The binder covers a surface formed by one helix of the target, a neighbouring strand, and a loop that leads into a second helix. The target is a bacterial Stage 0 sporulation protein A homolog, and the binder is a 64-residue helical minibinder.

Target sequence: MKKILIVDDEKNIILTLKMYLQKSGYETQVAINGIEAIDIAQDYMPDLIFLDIVLPKMSGYLVCEALKDQVSTKNIPIIFMSAKTQREDIEKALAVGGSDYITKPFTPDQIKKILDKYLKEAI

Starting binder: SRVDRLSFHGGTDAEVLANIEEFIDEAKERAAEGGLSREERAAAVLNLRIFQEWHRVLAEEAAQ

Predicted structure:
């Protein structure tokens, strides 16, 4: 069973995404700040991370950089989530090692496409 | 953020759906606000439609 870490402090995002992913057959864990995200990622070893940019204590950009700097977690795909849509914000997400970027609010279909792209075996 | 009022490691399907319904009600009020620019209103309407789609999808999943 594939494992997904959700890193966000917004209740609606956490509950909605967690229910959808669990009904889709994934195991899930939640981190509500950047320090917690790094600790949980190392212990949980998720197959994919959904990562909000705006977090308490440590920005999502710094979380991504920290995970990419560690051998054990550097290959985990990181999908940024943000209300920011400017080109510079997207470019920064990819520059720090993010695999993809989705904007809030996002749809179930957008999440399904991410899951298909990063967690499905070869078509 | 209201994460500290609900367990985000749990929650029944009914609790999650009720939370989304509350957010849909808030989104309806936002979309009906006076004084919004065209762009702000379009964004508010899109946001409402997206939460309504989440509710529909998750309600169908919970019924299975």
């Amino acid at each position: 069973m594939k494992k997904i870490l959700i890193v966000d402090d917004e209740k609606n995002i956490i509950l909605t995404l967690k229910m959808y992913l669990q009904k889709s057959g994934y195991e899930t864990q939640v981190a509500i700040n950047g320090i917690e995200a790094i600790d949980i990622a190392q212990d949980y070893m998720p197959d994919l991370i959904f990562l909000d940019i705006v977090l308490p204590k440590m920005s999502g950009y710094l979380v991504c950089e920290a995970l990419k700097d560690q051998v054990s977690t550097k290959n985990i795909p990181i999908i940024f989530m943000s209300a920011k849509t400017q080109r510079e914000d997207i470019e920064k997400a990819l520059a720090v090692g993010g695999s993809d970027y989705i904007t809030k609010p996002f749809t179930p279909d957008q999440i399904k496409k991410i899951l298909d792209k990063y967690l499905k075996e070869a078509i | 953020s209201r994460v500290d009022r609900l367990s985000f490691h749990g929650g029944t399907d009914a609790e999650v759906l009720a939370n989304i319904e509350e957010f849909i009600d808030e989104a309806k009020e936002r979309a009906a606000e006076g004084g919004l620019s065209r762009e702000e209103r379009a964004a508010a309407v899109l946001n409402l439609r997206i939460f309504q789609e989440w509710h529909r999808v998750l309600a169908e999943e919970a019924a299975q």

Every structure and binding outcome here is computed, and none is measured. Each mutant is made from the running best, initially the starting binder.

Isoleucine in place of Ser7, in binder helix 1, confers weaker predicted binding than the start. The serine only grazes target Leu15, while the isoleucine rests on Lys18. Binder Phe23 gains target Leu15, but binder Phe8 leaves target Ile14 and Ile32, and binder His9 loses its backbone hydrogen bond to Lys18. Those losses may outweigh the gains, and the change is not kept.

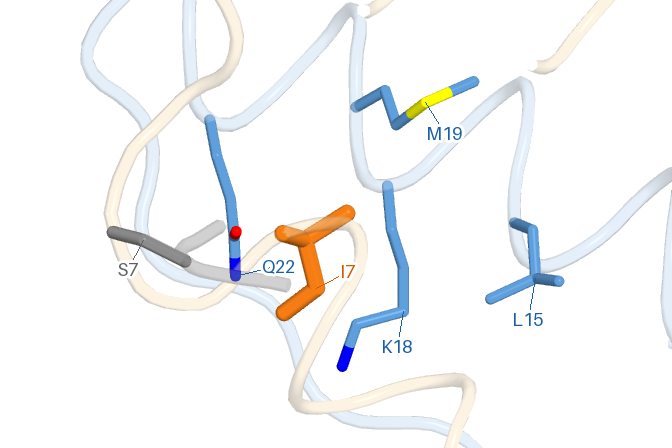
Isoleucine (orange) in place of Ser7 (gray) near target Leu15, Lys18, Met19 and Gln22 (blue), with the old binder laid onto the new pose. The close-ups each come from a single predicted structure, whose polar contacts are dashed; a bond that most other predictions lack is treated as absent in the text.

With isoleucine in place of Leu58, in helix 3, the binder is predicted to hold the target far more loosely. The leucine lies against target Thr16, Met19 and Tyr20, whereas the mutant cannot be placed reliably at all. The two side chains are the same size, so I suspect shape: isoleucine branches nearer the backbone and may not fit this patch.

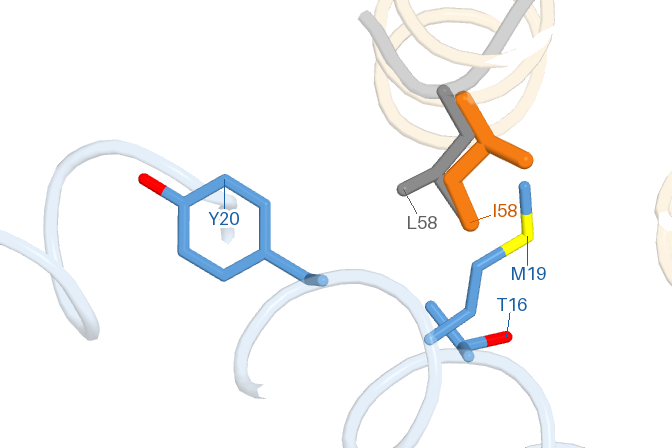
Isoleucine in place of Leu58, with target Thr16, Met19 and Tyr20.

A mutant with threonine in place of His9 and leucine in place of Ala62 has an estimated affinity below that of the running best. In helix 1, position 9 loses its backbone hydrogen bond to target Lys18. In helix 3, Leu62 merely brushes target Lys23, and Leu58 comes off target Thr16. Either change could be responsible.

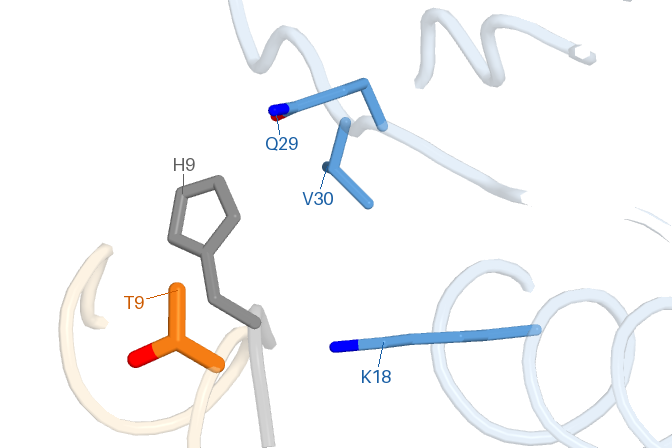
Threonine in place of His9, with target Lys18, Gln29 and Val30.

The predicted outcome for valine in place of Ile50, in helix 3, is a gain. Valine is one carbon smaller yet meets the same target loop residues, Pro105 and Thr107, while binder Val3 loses target Lys11. It may sit more comfortably against the loop, but the contacts do not explain the gain. Val50 is carried forward.

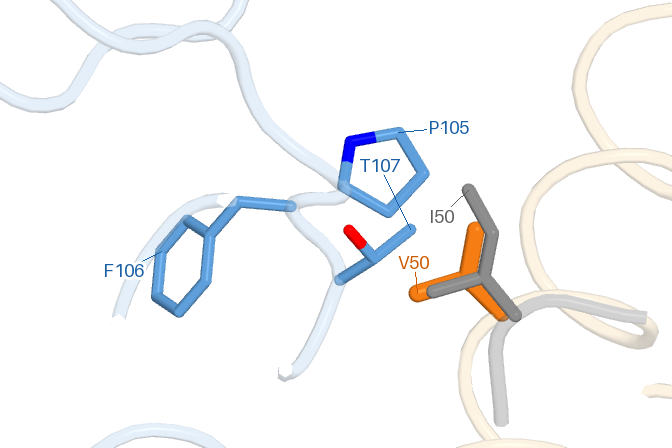
Valine in place of Ile50, beside target Pro105, Phe106 and Thr107.

Judged against this new running best, arginine in place of His9 with proline in place of Val16 confers greatly diminished predicted binding. His9 now only skims the target, and arginine finds no stable partner. Position 16, in helix 2, keeps target Met19 but loses Leu15, and binder Phe8 loses target Ile32. Proline disrupts helical hydrogen bonding and is the likelier cause, though it is not tested alone.

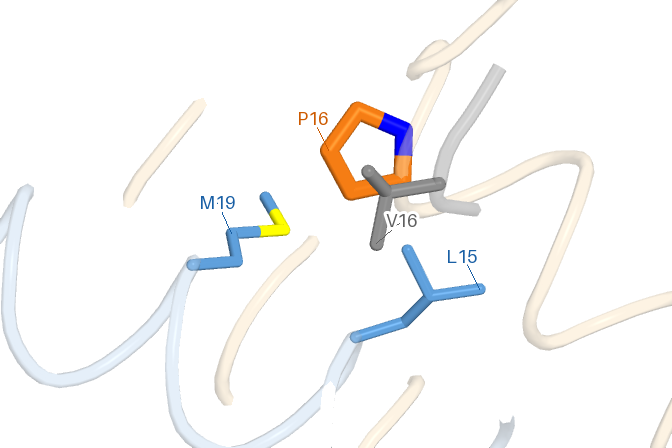
Proline in place of Val16, with target Leu15 and Met19.

Given arginine in place of Leu6, in helix 1, the binder is expected to bind much like the running best. Leu6 touches target Leu15 in the starting model, but in this background neither side chain makes a lasting contact, which probably explains why a charge is tolerated.

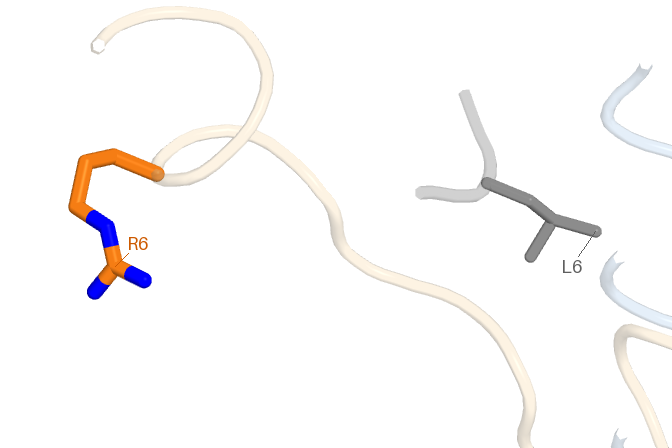
Arginine in place of Leu6, with the old binder laid onto the new pose and no target residue near enough to draw.

For phenylalanine in place of Leu58, affinity is estimated to be far below that of the running best. The ring keeps target Met19 and Tyr20 but trades Thr16 for Lys23. The binder shifts, and its Phe8 loses target Lys11, Ile14 and Ile32. Together with the isoleucine result, this suggests that the site needs leucine's shape as well as its hydrophobicity.

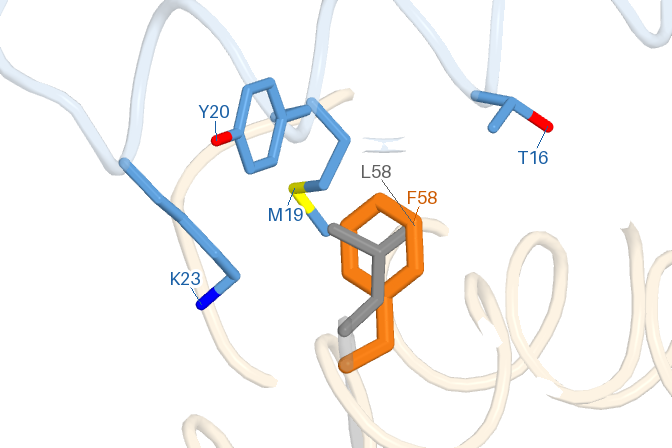
Phenylalanine in place of Leu58, with target Thr16, Met19, Tyr20 and Lys23.

The computed outcome for threonine in place of Asn47 with isoleucine in place of Glu53, both in helix 3, is a large loss. Position 47 goes from grazing target Pro105 to hydrogen bonding with Glu10 and touching Ile13, and position 53 moves from target Pro108 to Pro105 and Thr107. The binder settles differently, gaining contacts along the target helix while its Phe8 abandons target Lys11, Ile14 and Ile32 for Met19. The new contacts apparently cannot pay for the displacement, and I cannot assign it to either change.

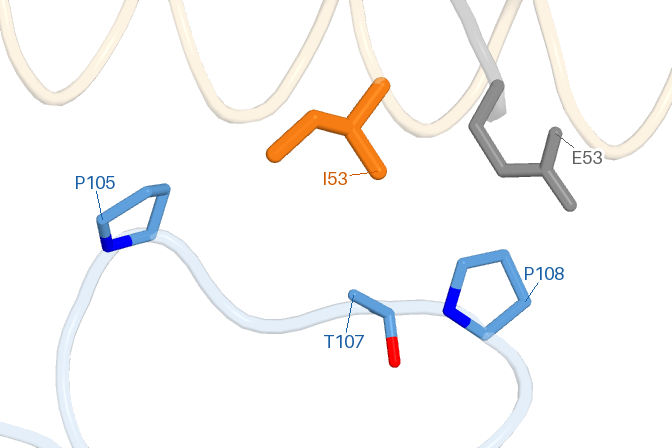
Isoleucine in place of Glu53, with target Pro105, Thr107 and Pro108.

Tryptophan in place of Phe8 confers essentially no change in modelled binding. Both rings lie against target Lys11, Ile14 and Ile32, so the larger one seems to do the same job. Phenylalanine stays.

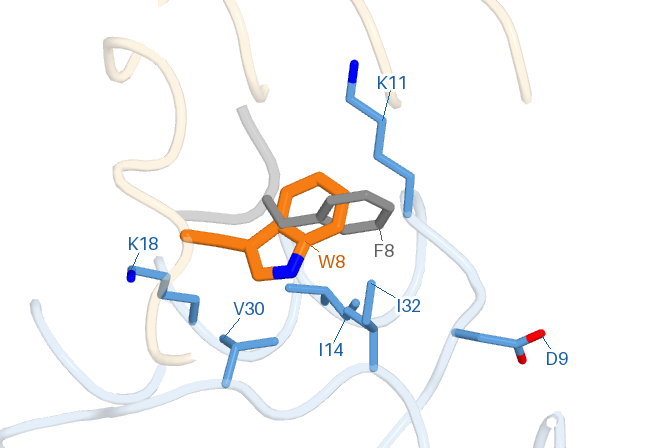
Tryptophan in place of Phe8, with target residues including Lys11, Ile14 and Ile32.

With threonine in place of Trp54, in helix 3, the binder is predicted to bind far more loosely. The tryptophan spans target Thr16 and Tyr20 on one side and Phe106, Thr107, Pro108 and Ile111 on the other, and hydrogen bonds to the Phe106 backbone. The mutant has no dependable docked position. Threonine is presumably much too small to bridge these parts of the target.

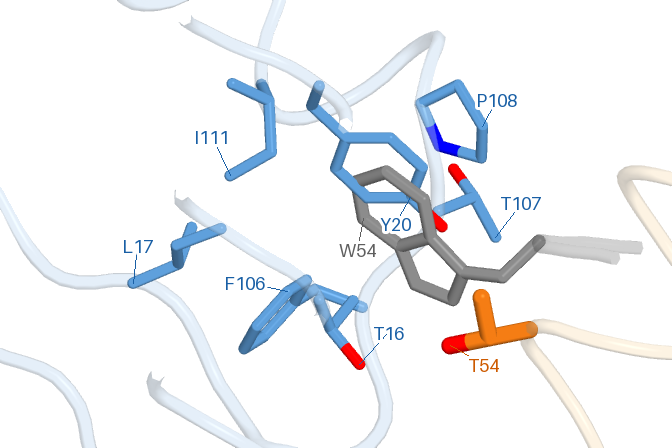
Threonine in place of Trp54, with target residues including Thr16, Tyr20, Phe106 and Pro108.

The mutant with glutamine in place of Phe8 and asparagine in place of Asp13 has a lower estimated affinity than the running best. Glutamine keeps none of the ring's packing. Asn13, in helix 2, still touches target Met19 but lacks the charge for the salt bridge to Lys23. Binder Val3 and Ser7 take up part of the vacated surface, apparently without compensating, and either loss could matter.

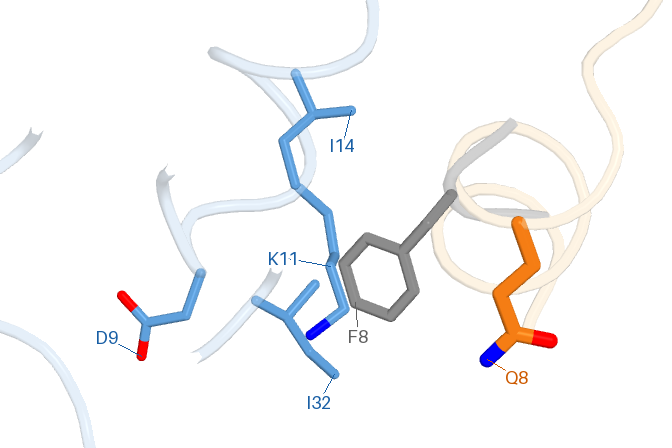
Glutamine in place of Phe8, with target Asp9, Lys11, Ile14 and Ile32.

For glycine in place of Phe8 with lysine in place of Leu17, the predicted result is a large loss. Glycine has no side chain to cover target Lys11, Ile14 and Ile32, position 17 in helix 2 gives up a faint touch on target Met19, and the binder moves. The missing ring looks the greater cost, although the pair does not isolate it.

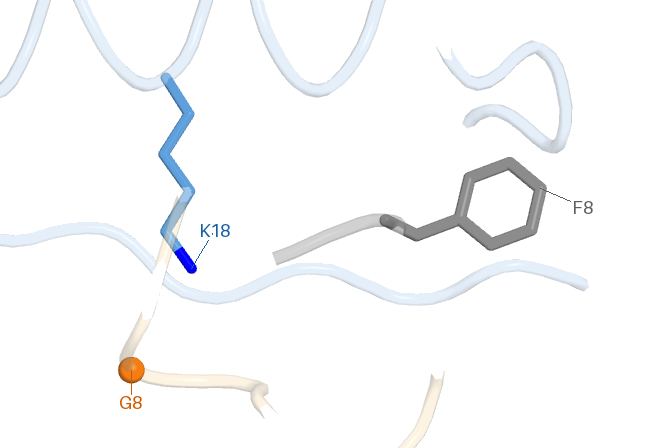
Glycine in place of Phe8 near target Lys18, with the old binder laid onto the new pose.

Set against the running best, leucine in place of Val16 confers much weaker predicted binding. Valine touches target Leu15 and Met19, whereas leucine keeps only Met19, and binder Phe8 loses target Lys11. The proline mutant also loses Leu15, so valine's compact branch may be what fits against both residues.

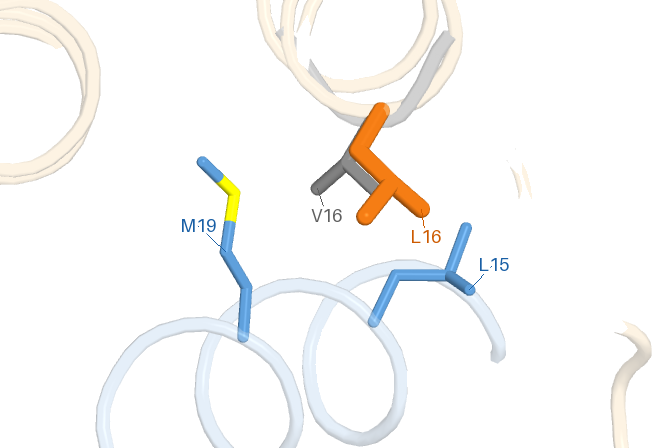
Leucine in place of Val16, with target Leu15 and Met19.

With glutamate in place of His9, the binder is modelled to bind about as tightly as the running best. Histidine skims target Lys18 and Val30, and glutamate skims only Lys18, forming no salt bridge despite the opposite charge. The side chain seems to contribute little here, and His9 remains.

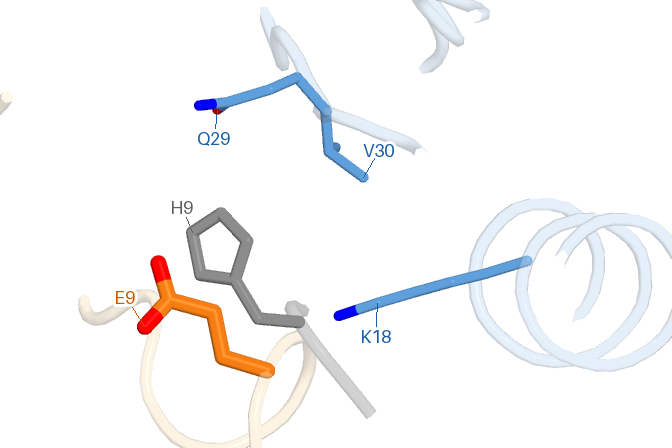
Glutamate in place of His9, with target Lys18, Gln29 and Val30.

Isoleucine in place of Ser7, now alongside Val50, gives an estimated affinity higher than that of the running best. Where serine grazes target Leu15, isoleucine nestles among Lys11, Ile14, Leu15 and Val30 and makes a backbone hydrogen bond to Lys18. Binder Phe8 gives up target Lys11, Ile14 and Ile32, but binder Val3 packs against that lysine, binder Asp4 forms a salt bridge with it, and binder Leu17 meets target Met19.

The same change is a predicted loss in the starting binder. Phe8 is displaced both times, but only here does isoleucine take over much of its patch, perhaps because Val50 lets the binder sit a little differently. Ile7 is carried forward.

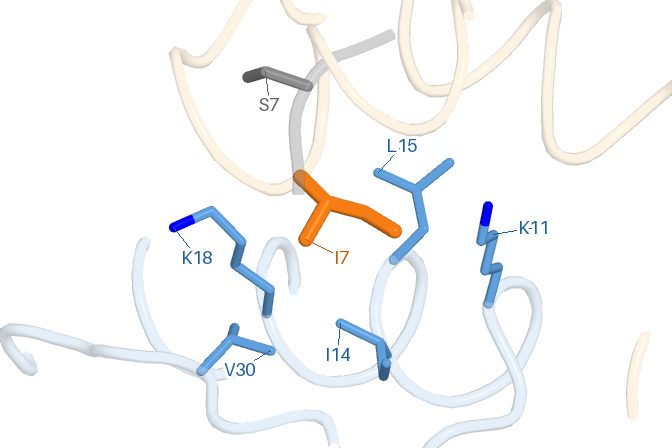
Isoleucine in place of Ser7 near target Lys11, Ile14, Leu15, Lys18 and Val30, with the old binder laid onto the new pose.

The computed outcome for leucine in place of Phe51 with methionine in place of Glu61, both in helix 3, is a gain. Phe51 lies on target Asn12 and Thr16, while leucine only just reaches Thr16. Methionine keeps glutamate's contacts with target Tyr20 and Lys23, and binder Leu6 loses a contact with target Leu15. Methionine may better suit the tyrosine ring and the lysine's hydrocarbon stem, but the contacts do not settle it, and neither change can take sole credit. Both are kept.

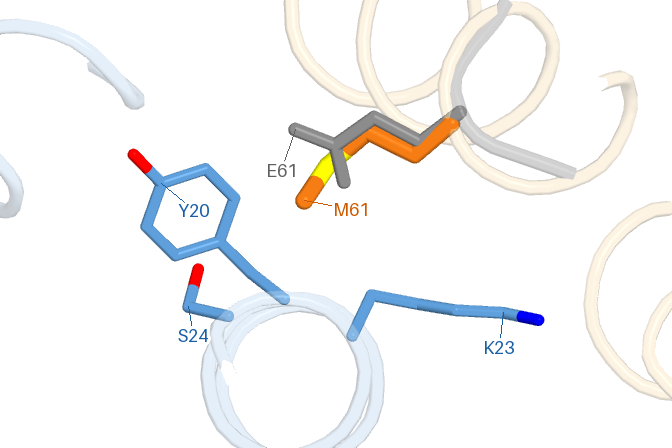
Methionine in place of Glu61, with target Tyr20, Lys23 and Ser24.

Arginine in place of Phe8 confers no real change in predicted binding. With Ile7 present, the ring rests only on target Val30. Arginine hydrogen bonds to that residue's backbone, lies on target Ile32 and forms a salt bridge with Glu36. The cost of stripping water from these polar groups may cancel their benefit, and Phe8 stays.

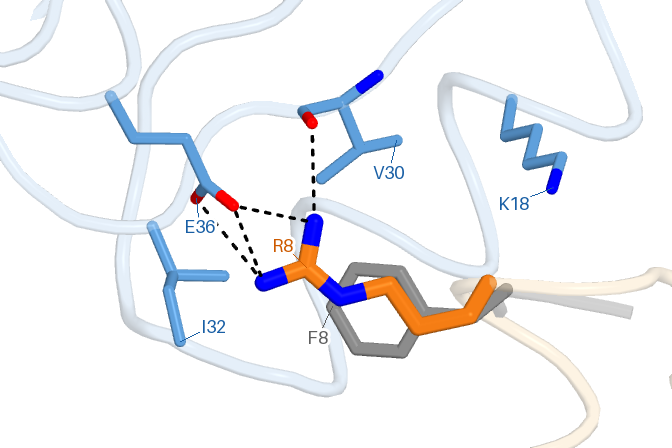
Arginine in place of Phe8, with target Lys18, Val30, Ile32 and Glu36.

With lysine in place of Leu46, in helix 3, the binder is expected to hold the target much as the running best does. Both residues lean on target Pro105, with lysine's methylene chain probably standing in for leucine. The change is not adopted.

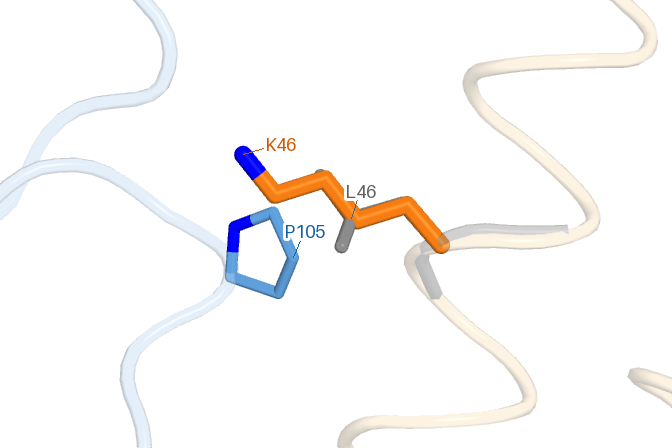
Lysine in place of Leu46, beside target Pro105.

For tyrosine in place of Glu53, estimated affinity is close to that of the running best. Tyrosine keeps target Pro108 and adds Thr107 and a hydrogen bond to Asp109, but binder Val50 loses its own contact with Thr107. This looks like an even trade, and Glu53 stays.

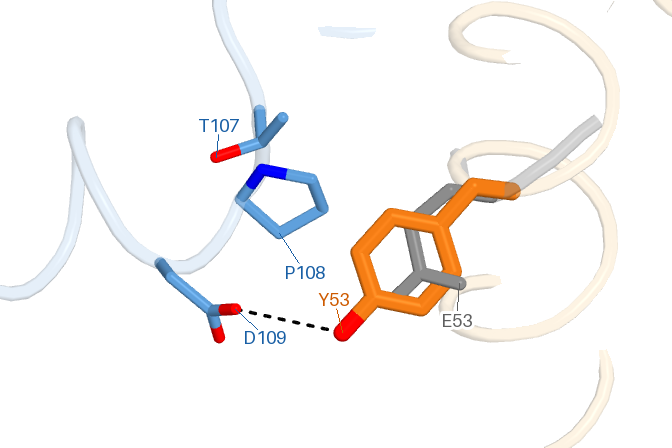
Tyrosine in place of Glu53, with target Thr107, Pro108 and Asp109.

The best design overall carries Ile7, Val50, Leu51 and Met61. It is predicted to bind far better than the start, and its interface is modelled with confidence.

Final binder: SRVDRLIFHGGTDAEVLANIEEFIDEAKERAAEGGLSREERAAAVLNLRVLQEWHRVLAEMAAQ

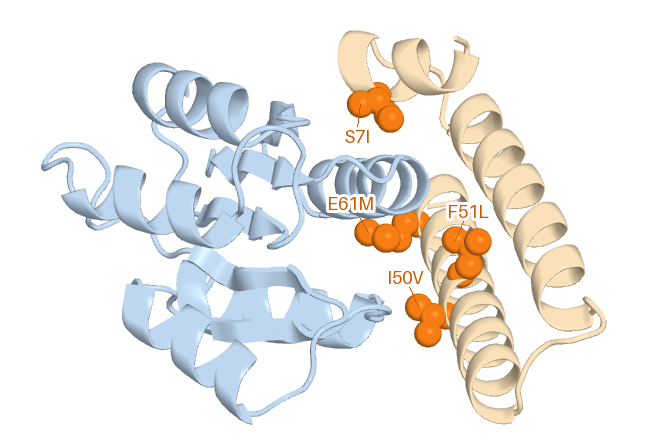
The whole final complex, with the target pale blue, the binder pale orange and the side chains that differ from the start as orange spheres.

The predictions favor a binder with closely fitted hydrophobic side chains at the centre of the interface. They favor tryptophan at 54 to bridge the target's helix and loop, leucine at 58 against target Thr16, Met19 and Tyr20, and valine at 16 against target Leu15 and Met19. The target patch around Lys11 and Ile14 appears to want hydrophobic cover, either from an aromatic residue at 8 or, better when Val50 is present, from isoleucine at 7. Around this core, the models prefer valine to isoleucine at 50 and favor Leu51 and Met61 as a pair. Binder Asp13, with its salt bridge to target Lys23, is probably worth keeping, though it is never changed alone.

The predictions argue against shrinking Trp54, reshaping Leu58 or Val16, or removing the Phe8 ring with no hydrophobic substitute nearby, and the mutants that shift the whole binder fare badly. Binder positions 6, 9, 46 and 53 each tolerate a single change, but extra polar contacts at 8 and 53 bring no predicted gain.